Side-chain changes in a minibinder against NifW

The starting design is a 66-residue, three-helix minibinder that lays its second helix across NifW, the nitrogenase-stabilizing/protective protein from Pseudomonadota.

Target sequence: MFDFDADLEDDISELEGAEDFLNYFAIPFDQTIVHAYRLHILQRFHDDIVKVATPPEEESERKALYTKLLTKAYQTFVDSDPKTEKVLQIYKSMDQDAAPAFVPLSDLIK

Starting design: HLTRRERRRRIFERLSPAERRERRRAAMRRMIRILAALMLRIAQEEGDDPGSPFYQGIERRYEAAQ

Structure prediction before any mutation:
């Protein structure tokens, strides 16, 4: 069986969770964040891959692309970490109650 | 006795431009299918509400990837 550019995706097919993916791509992560958001992380990762118009032909380039996209997806939820979630909830409550167009971040930090 | 790089070059030279495009598209589609199937399996194992919009979004992604 000729396997020209599929070894990476073969390895990936054996992974069983968001943690396995982050470990495979050597992305450091907080276990608490991943446990809380694993489906949302995978969904964003999936959706960003779907948007790729010209898939890299080289396996190393595809691996680098997957690593970048998964890092981006995970980083989205670092700001939703329980330690920082209280600050985010305060900010969101102000937006919902006031229904404003925008509140500059500089006004919030004061 | 060919080196690994020489073997890969000979195989690569036999592929048409259309075959090369199809191979890279197939690899990416496989990745998408793997992720969509995994997300659905996790949602089922965690007992997520099948009626919820989030779960239904996972189902749509799975069906689109088939």
């Amino acid at each position: 069986m000729f396997d020209f550019d599929a070894d990476l995706e073969d390895d990936i097919s054996e992974l069983e969770g968001a943690e396995d993916f982050l470990n495979y791509f050597a992305i450091p992560f907080d276990q608490t964040i991943v446990h809380a958001y694993r489906l949302h992380i995978l969904q964003r990762f999936h959706d960003d891959i779907v948007k790729v118009a010209t898939p890299p032909e080289e396996e190393s380039e595809r691996k680098a692309l997957y690593t970048k996209l998964l890092t981006k997806a995970y980083q989205t939820f670092v700001d939703s970490d329980p330690k920082t979630e209280k600050v985010l909830q305060i900010y969101k409550s102000m937006d919902q109650d006031a229904a404003p167009a925008f509140v500059p971040l500089s006004d919030l930090i004061k | 006795h060919l080196t690994r790089r020489e073997r890969r070059r000979r195989i690569f030279e036999r592929l048409s431009p259309a075959e090369r495009r199809e191979r890279r598209r197939a690899a990416m589609r496989r990745m998408i299918r793997i992720l969509a199937a995994l997300m659905l399996r996790i949602a089922q194992e965690e007992g997520d509400d099948p009626g919820s919009p989030f779960y239904q979004g996972i189902e749509r992604r799975y069906e689109a990837a088939q």

The binder's M28, M31, I32, L35, L38 and M39 cover a largely hydrophobic surface that includes target F21, L42, F45, I49 and Y66. Helix 1 meets target F2 and F4 and the acidic loop at target E57 and E58, while helix 3 rests near target L39 and Q43.

All structures and changes in binding here are computed, and none has been checked by experiment. Each step mutates the parent sequence, meaning the best binder so far.

1. The first step is R24->G + M28->I in helix 2. R24 lies along target P55, P56 and E57, hydrogen-bonding to the P55 backbone, and M28 touches target I49, V52, P55 and Y66. Predicted binding improves, and both mutations are carried forward. G24 only grazes the target, while I28 keeps the methionine's partners except V52. Less bulk may let the helix settle better, but neither mutation can be credited alone.

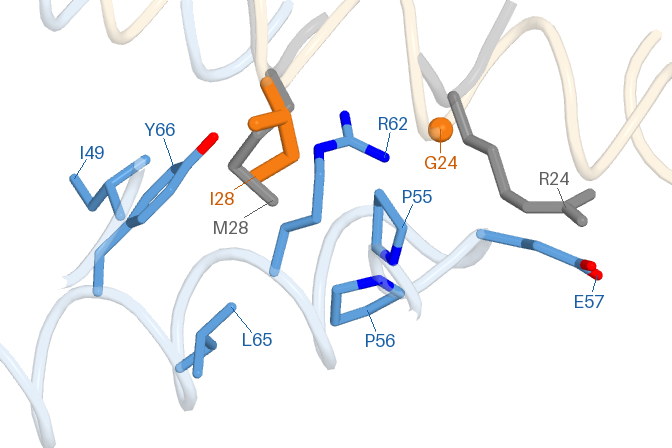
R24->G + M28->I, with old side chains gray, new ones orange and target residues, including I49, P55, E57 and Y66, blue. In every panel, a dashed line is a polar contact in that particular model; the description keeps to bonds found in a majority of the models.

2. F54->E replaces a helix 3 ring resting on target L39 and H40. We'd expect binding on par with the parent's. The glutamate finds no lasting partner, and binder R30 loses a salt bridge to target D7, so these contacts seem dispensable.

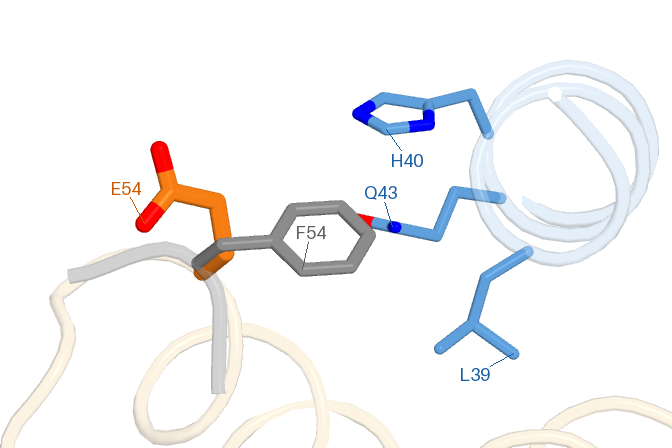
F54->E beside target L39, H40 and Q43.

3. R41->K alters a helix 2 residue that just brushes target L15 and E16. The complex is predicted to form as readily as before. Lysine keeps the charge but holds no contact, and there was probably little to lose.

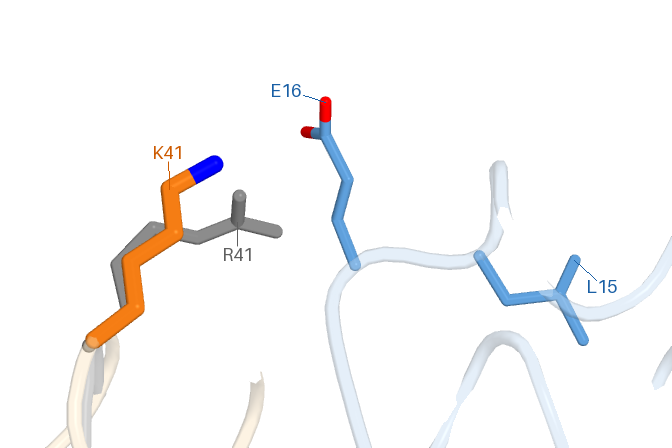
R41->K beside target L15 and E16.

4. I34->V trims a helix 2 side chain lying against target E9 and S13. The mutation is predicted to be neutral. Valine retains target S13, and binder M31 picks up target F21. The extra methyl group apparently matters little on this polar edge.

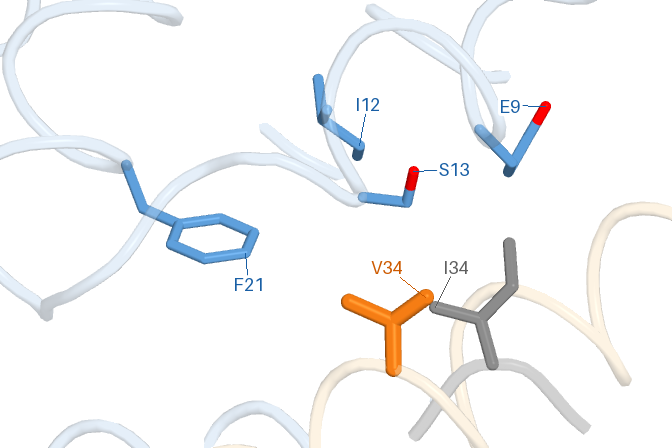
I34->V with target E9, I12, S13 and F21.

5. R41->H puts a ring where arginine skims target L15 and E16. Computed binding is unchanged. Like lysine, histidine makes no persistent contact, which suggests that the position is peripheral.

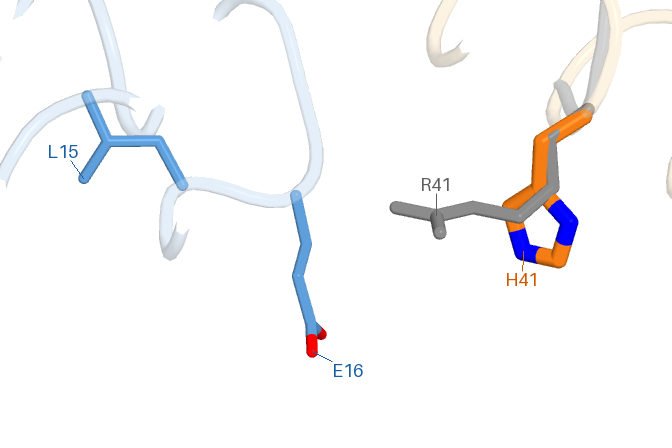
R41->H near target L15 and E16.

6. M39->H changes a helix 2 residue nestled among target L39, L42, Q43 and H46. We'd expect binding to be far weaker than the parent's. Histidine keeps all those neighbours and even hydrogen-bonds to the backbone of target L42 and Q43, so lost contacts are not the explanation. More likely, burying a rigid, polar ring in place of flexible methionine costs more than those bonds repay.

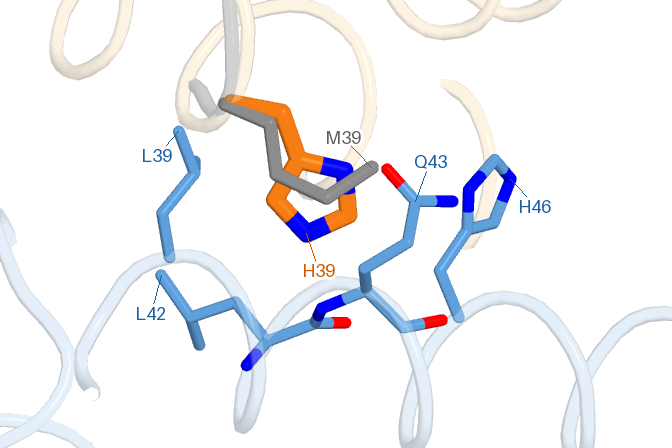
M39->H among target L39, L42, Q43 and H46.

7. I34->Y enlarges the residue facing target E9 and S13. The modelled complex forms about as readily as the parent's. Tyrosine reaches target F21 and hydrogen-bonds to the backbone of target S13 and L15, but binder R30 loses its packing against target E9 and D10. Gains and losses may cancel.

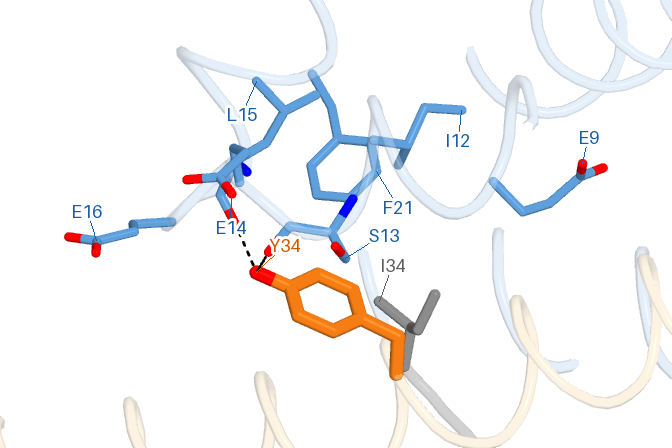
I34->Y with target E9, S13, L15 and F21.

8. I28->F introduces an aromatic ring where isoleucine meets target I49, P55 and Y66. The predicted effect is neutral. Phenylalanine keeps these partners and adds target V52, P56 and R62, so wider coverage here seems to bring no net benefit.

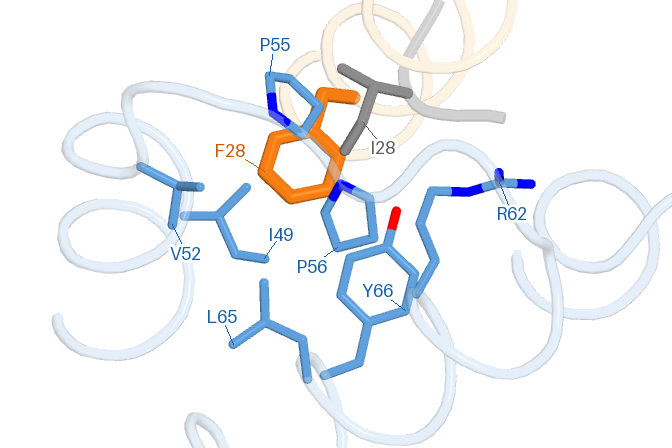
I28->F with target I49, V52, P55, R62 and Y66.

9. M31->I + F54->N changes a helix 2 methionine set against target I12, F45, I49 and Y66, along with the ring on target L39 and H40. Predicted binding stays about the same. I31 contacts the same cluster, while N54 trades the ring's packing for a hydrogen bond to target Q43. Isoleucine plausibly does the same hydrophobic job, although the two effects could offset each other.

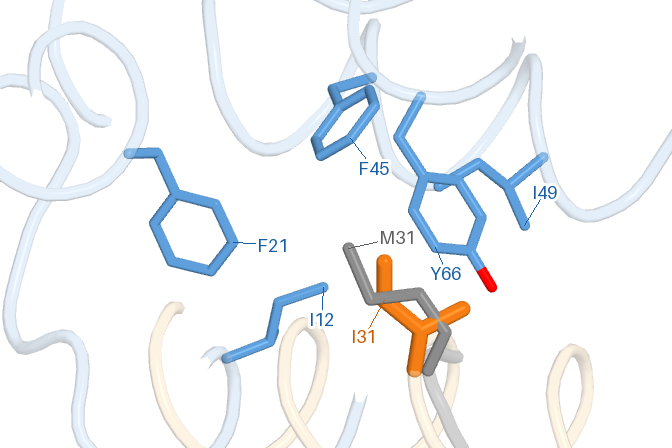
M31->I among target I12, F21, F45, I49 and Y66.

10. R4->A shortens a helix 1 arginine in glancing contact with target A6. We'd expect binding to match the parent's. Alanine merely grazes target D5, and neither side chain appears to contribute much in this parent.

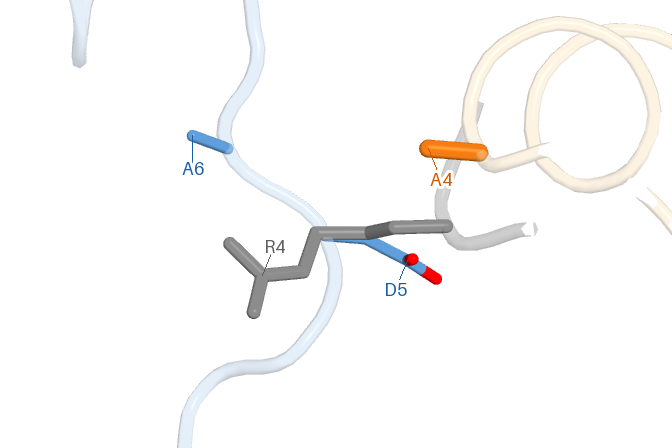
R4->A near target D5 and A6.

11. F54->H makes the ring on target L39 and H40 more polar. The complex is predicted to form as readily as before. Histidine holds only target H40. Together with the glutamate and asparagine variants, this points to a permissive position.

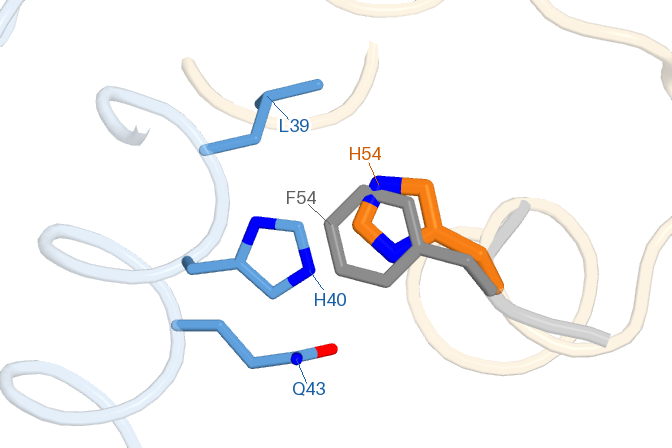
F54->H beside target L39, H40 and Q43.

12. D48->M replaces an aspartate, in the loop between helices 2 and 3, that lightly touches target L39. The mutation is predicted to help binding and joins the parent sequence. Methionine touches that leucine just as lightly, though binder F54 regains target Q43. The contacts explain little; removing a charge near a hydrophobic patch, or shifting the loop, may be what helps.

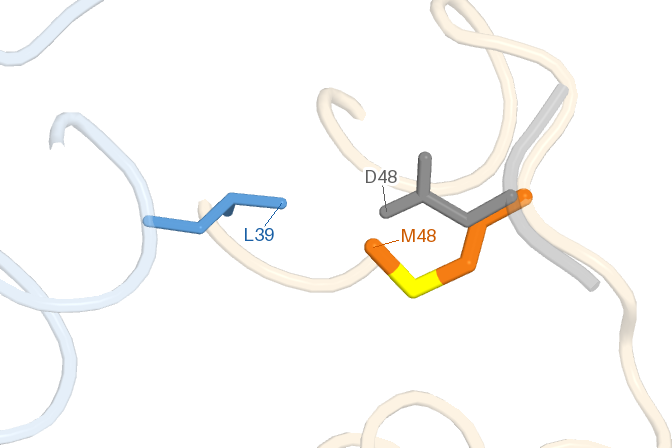
D48->M near target L39.

13. R20->M + E46->H alters both ends of helix 2, where R20 leans on target E57 and E46 forms a salt bridge with target R38. Computed binding is essentially unchanged. M20 still meets target E57, and H46 hydrogen-bonds to target R38 and reaches target L105 and I109. Binder F12 loses target E57 and E58, so the exchange may be roughly even.

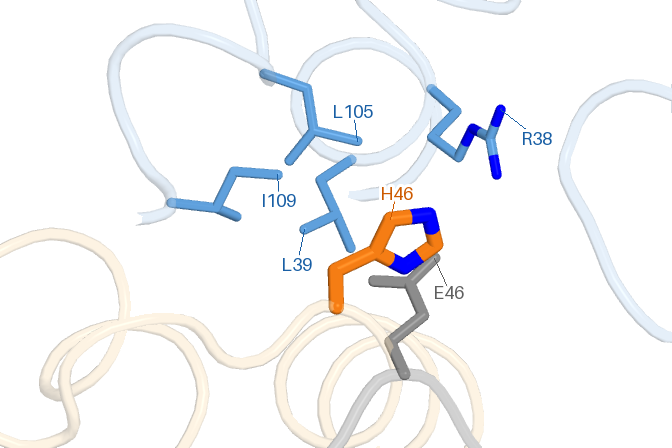
E46->H with target R38, L39, L105 and I109.

14. L38->V shortens a helix 2 leucine touching target E16, F21 and L42. We'd expect binding comparable to the parent's. Valine keeps only F21, but binder R41 now lies against target E16 and hydrogen-bonds to its backbone, perhaps compensating.

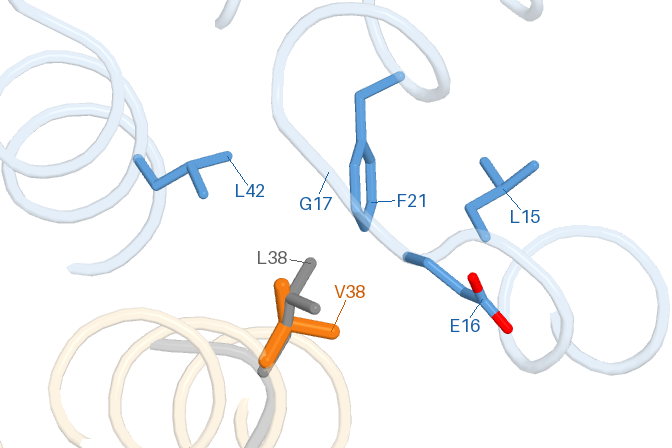
L38->V with target E16, F21 and L42.

15. I28->Q places an amide where isoleucine contacts target I49, P55 and Y66. The modelled complex forms about as readily. Glutamine stays on target P55 and hydrogen-bonds to the backbone of target I49 and V52, which may make up for the lost hydrophobic packing.

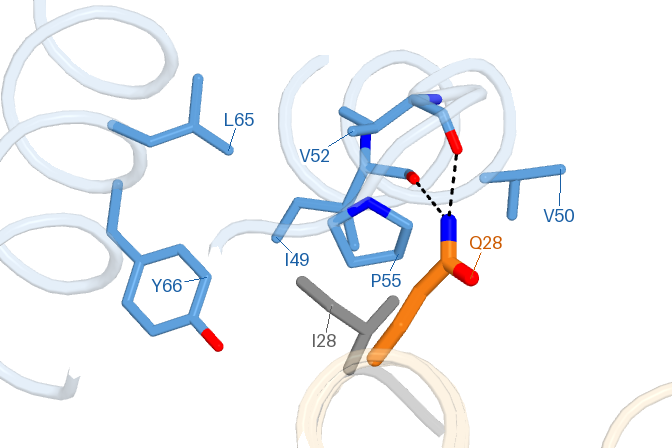
I28->Q with target I49, V52, P55 and Y66.

16. R23->V replaces a helix 2 arginine that has no stable target contact in the parent. The mutation is predicted to benefit binding and is carried forward. Valine sits against target F2 and F4, and binder R4 and R5 gain salt bridges to target D7. A compact hydrophobic group probably suits those rings better than a long charged one, and may help position the target's N-terminal segment against helix 1.

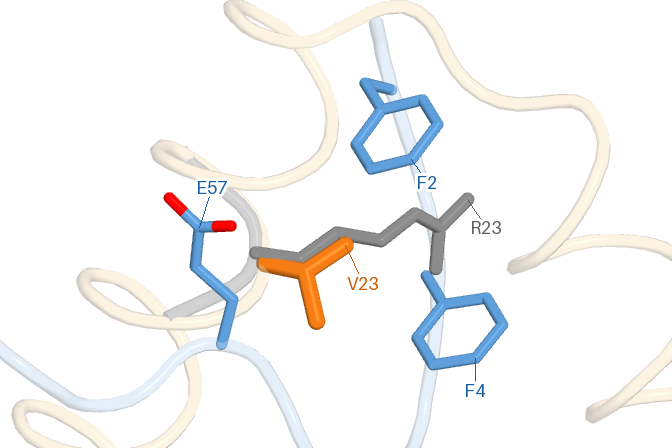
R23->V with target F2, F4 and E57.

17. L15->V + E46->G changes the loop leucine resting on target F2 and the glutamate paired with target R38. Predicted binding falls, so the parent stays. Both V15 and binder V23 are now off target F2, and G46 exchanges the salt bridge for a backbone hydrogen bond with target K110. The looser hold on F2, the missing R38 interaction or glycine's flexibility could each be responsible.

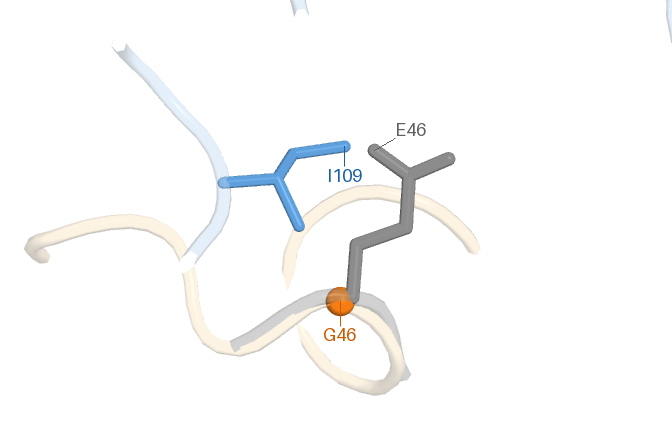
E46->G near target I109, with the old binder laid onto the new pose.

The best design is the one from step 16, carrying R23->V + R24->G + M28->I + D48->M. Its predicted binding is far better than the starting design's, and its interface is modelled with confidence.

Final design: HLTRRERRRRIFERLSPAERREVGRAAIRRMIRILAALMLRIAQEEGMDPGSPFYQGIERRYEAAQ

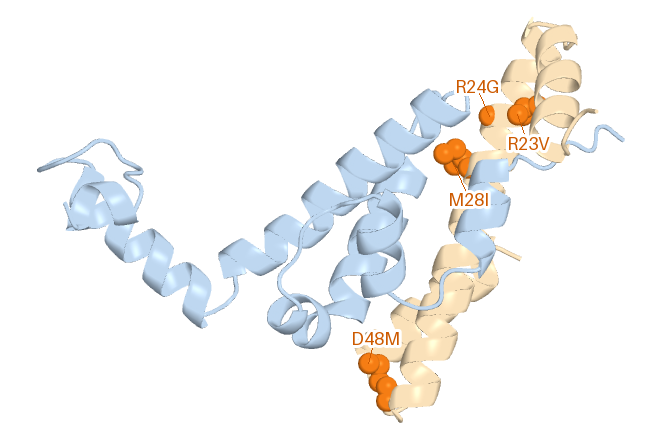
The whole final complex, with the target pale blue, the binder pale orange and side chains that differ from the start as orange spheres.

Against NifW, the predictions favor a hydrophobic stripe on helix 2, at binder positions 31, 32, 35, 38, 39 and 42, although 32, 35 and 42 are implicated by contacts alone. Methionine is strongly preferred to histidine at 39, while 38 accepts valine. They also favor a small hydrophobic residue at 23 facing target F2 and F4, methionine over aspartate at 48, and glycine at 24 together with isoleucine at 28.

Binder positions 28, 34, 41 and 54 tolerate varied side chains, and extra contacts there do not by themselves raise predicted binding. The changes to avoid are a polar ring at 39, even one that adds hydrogen bonds, and giving up both the leucine at 15 and a partner for target R38 at 46.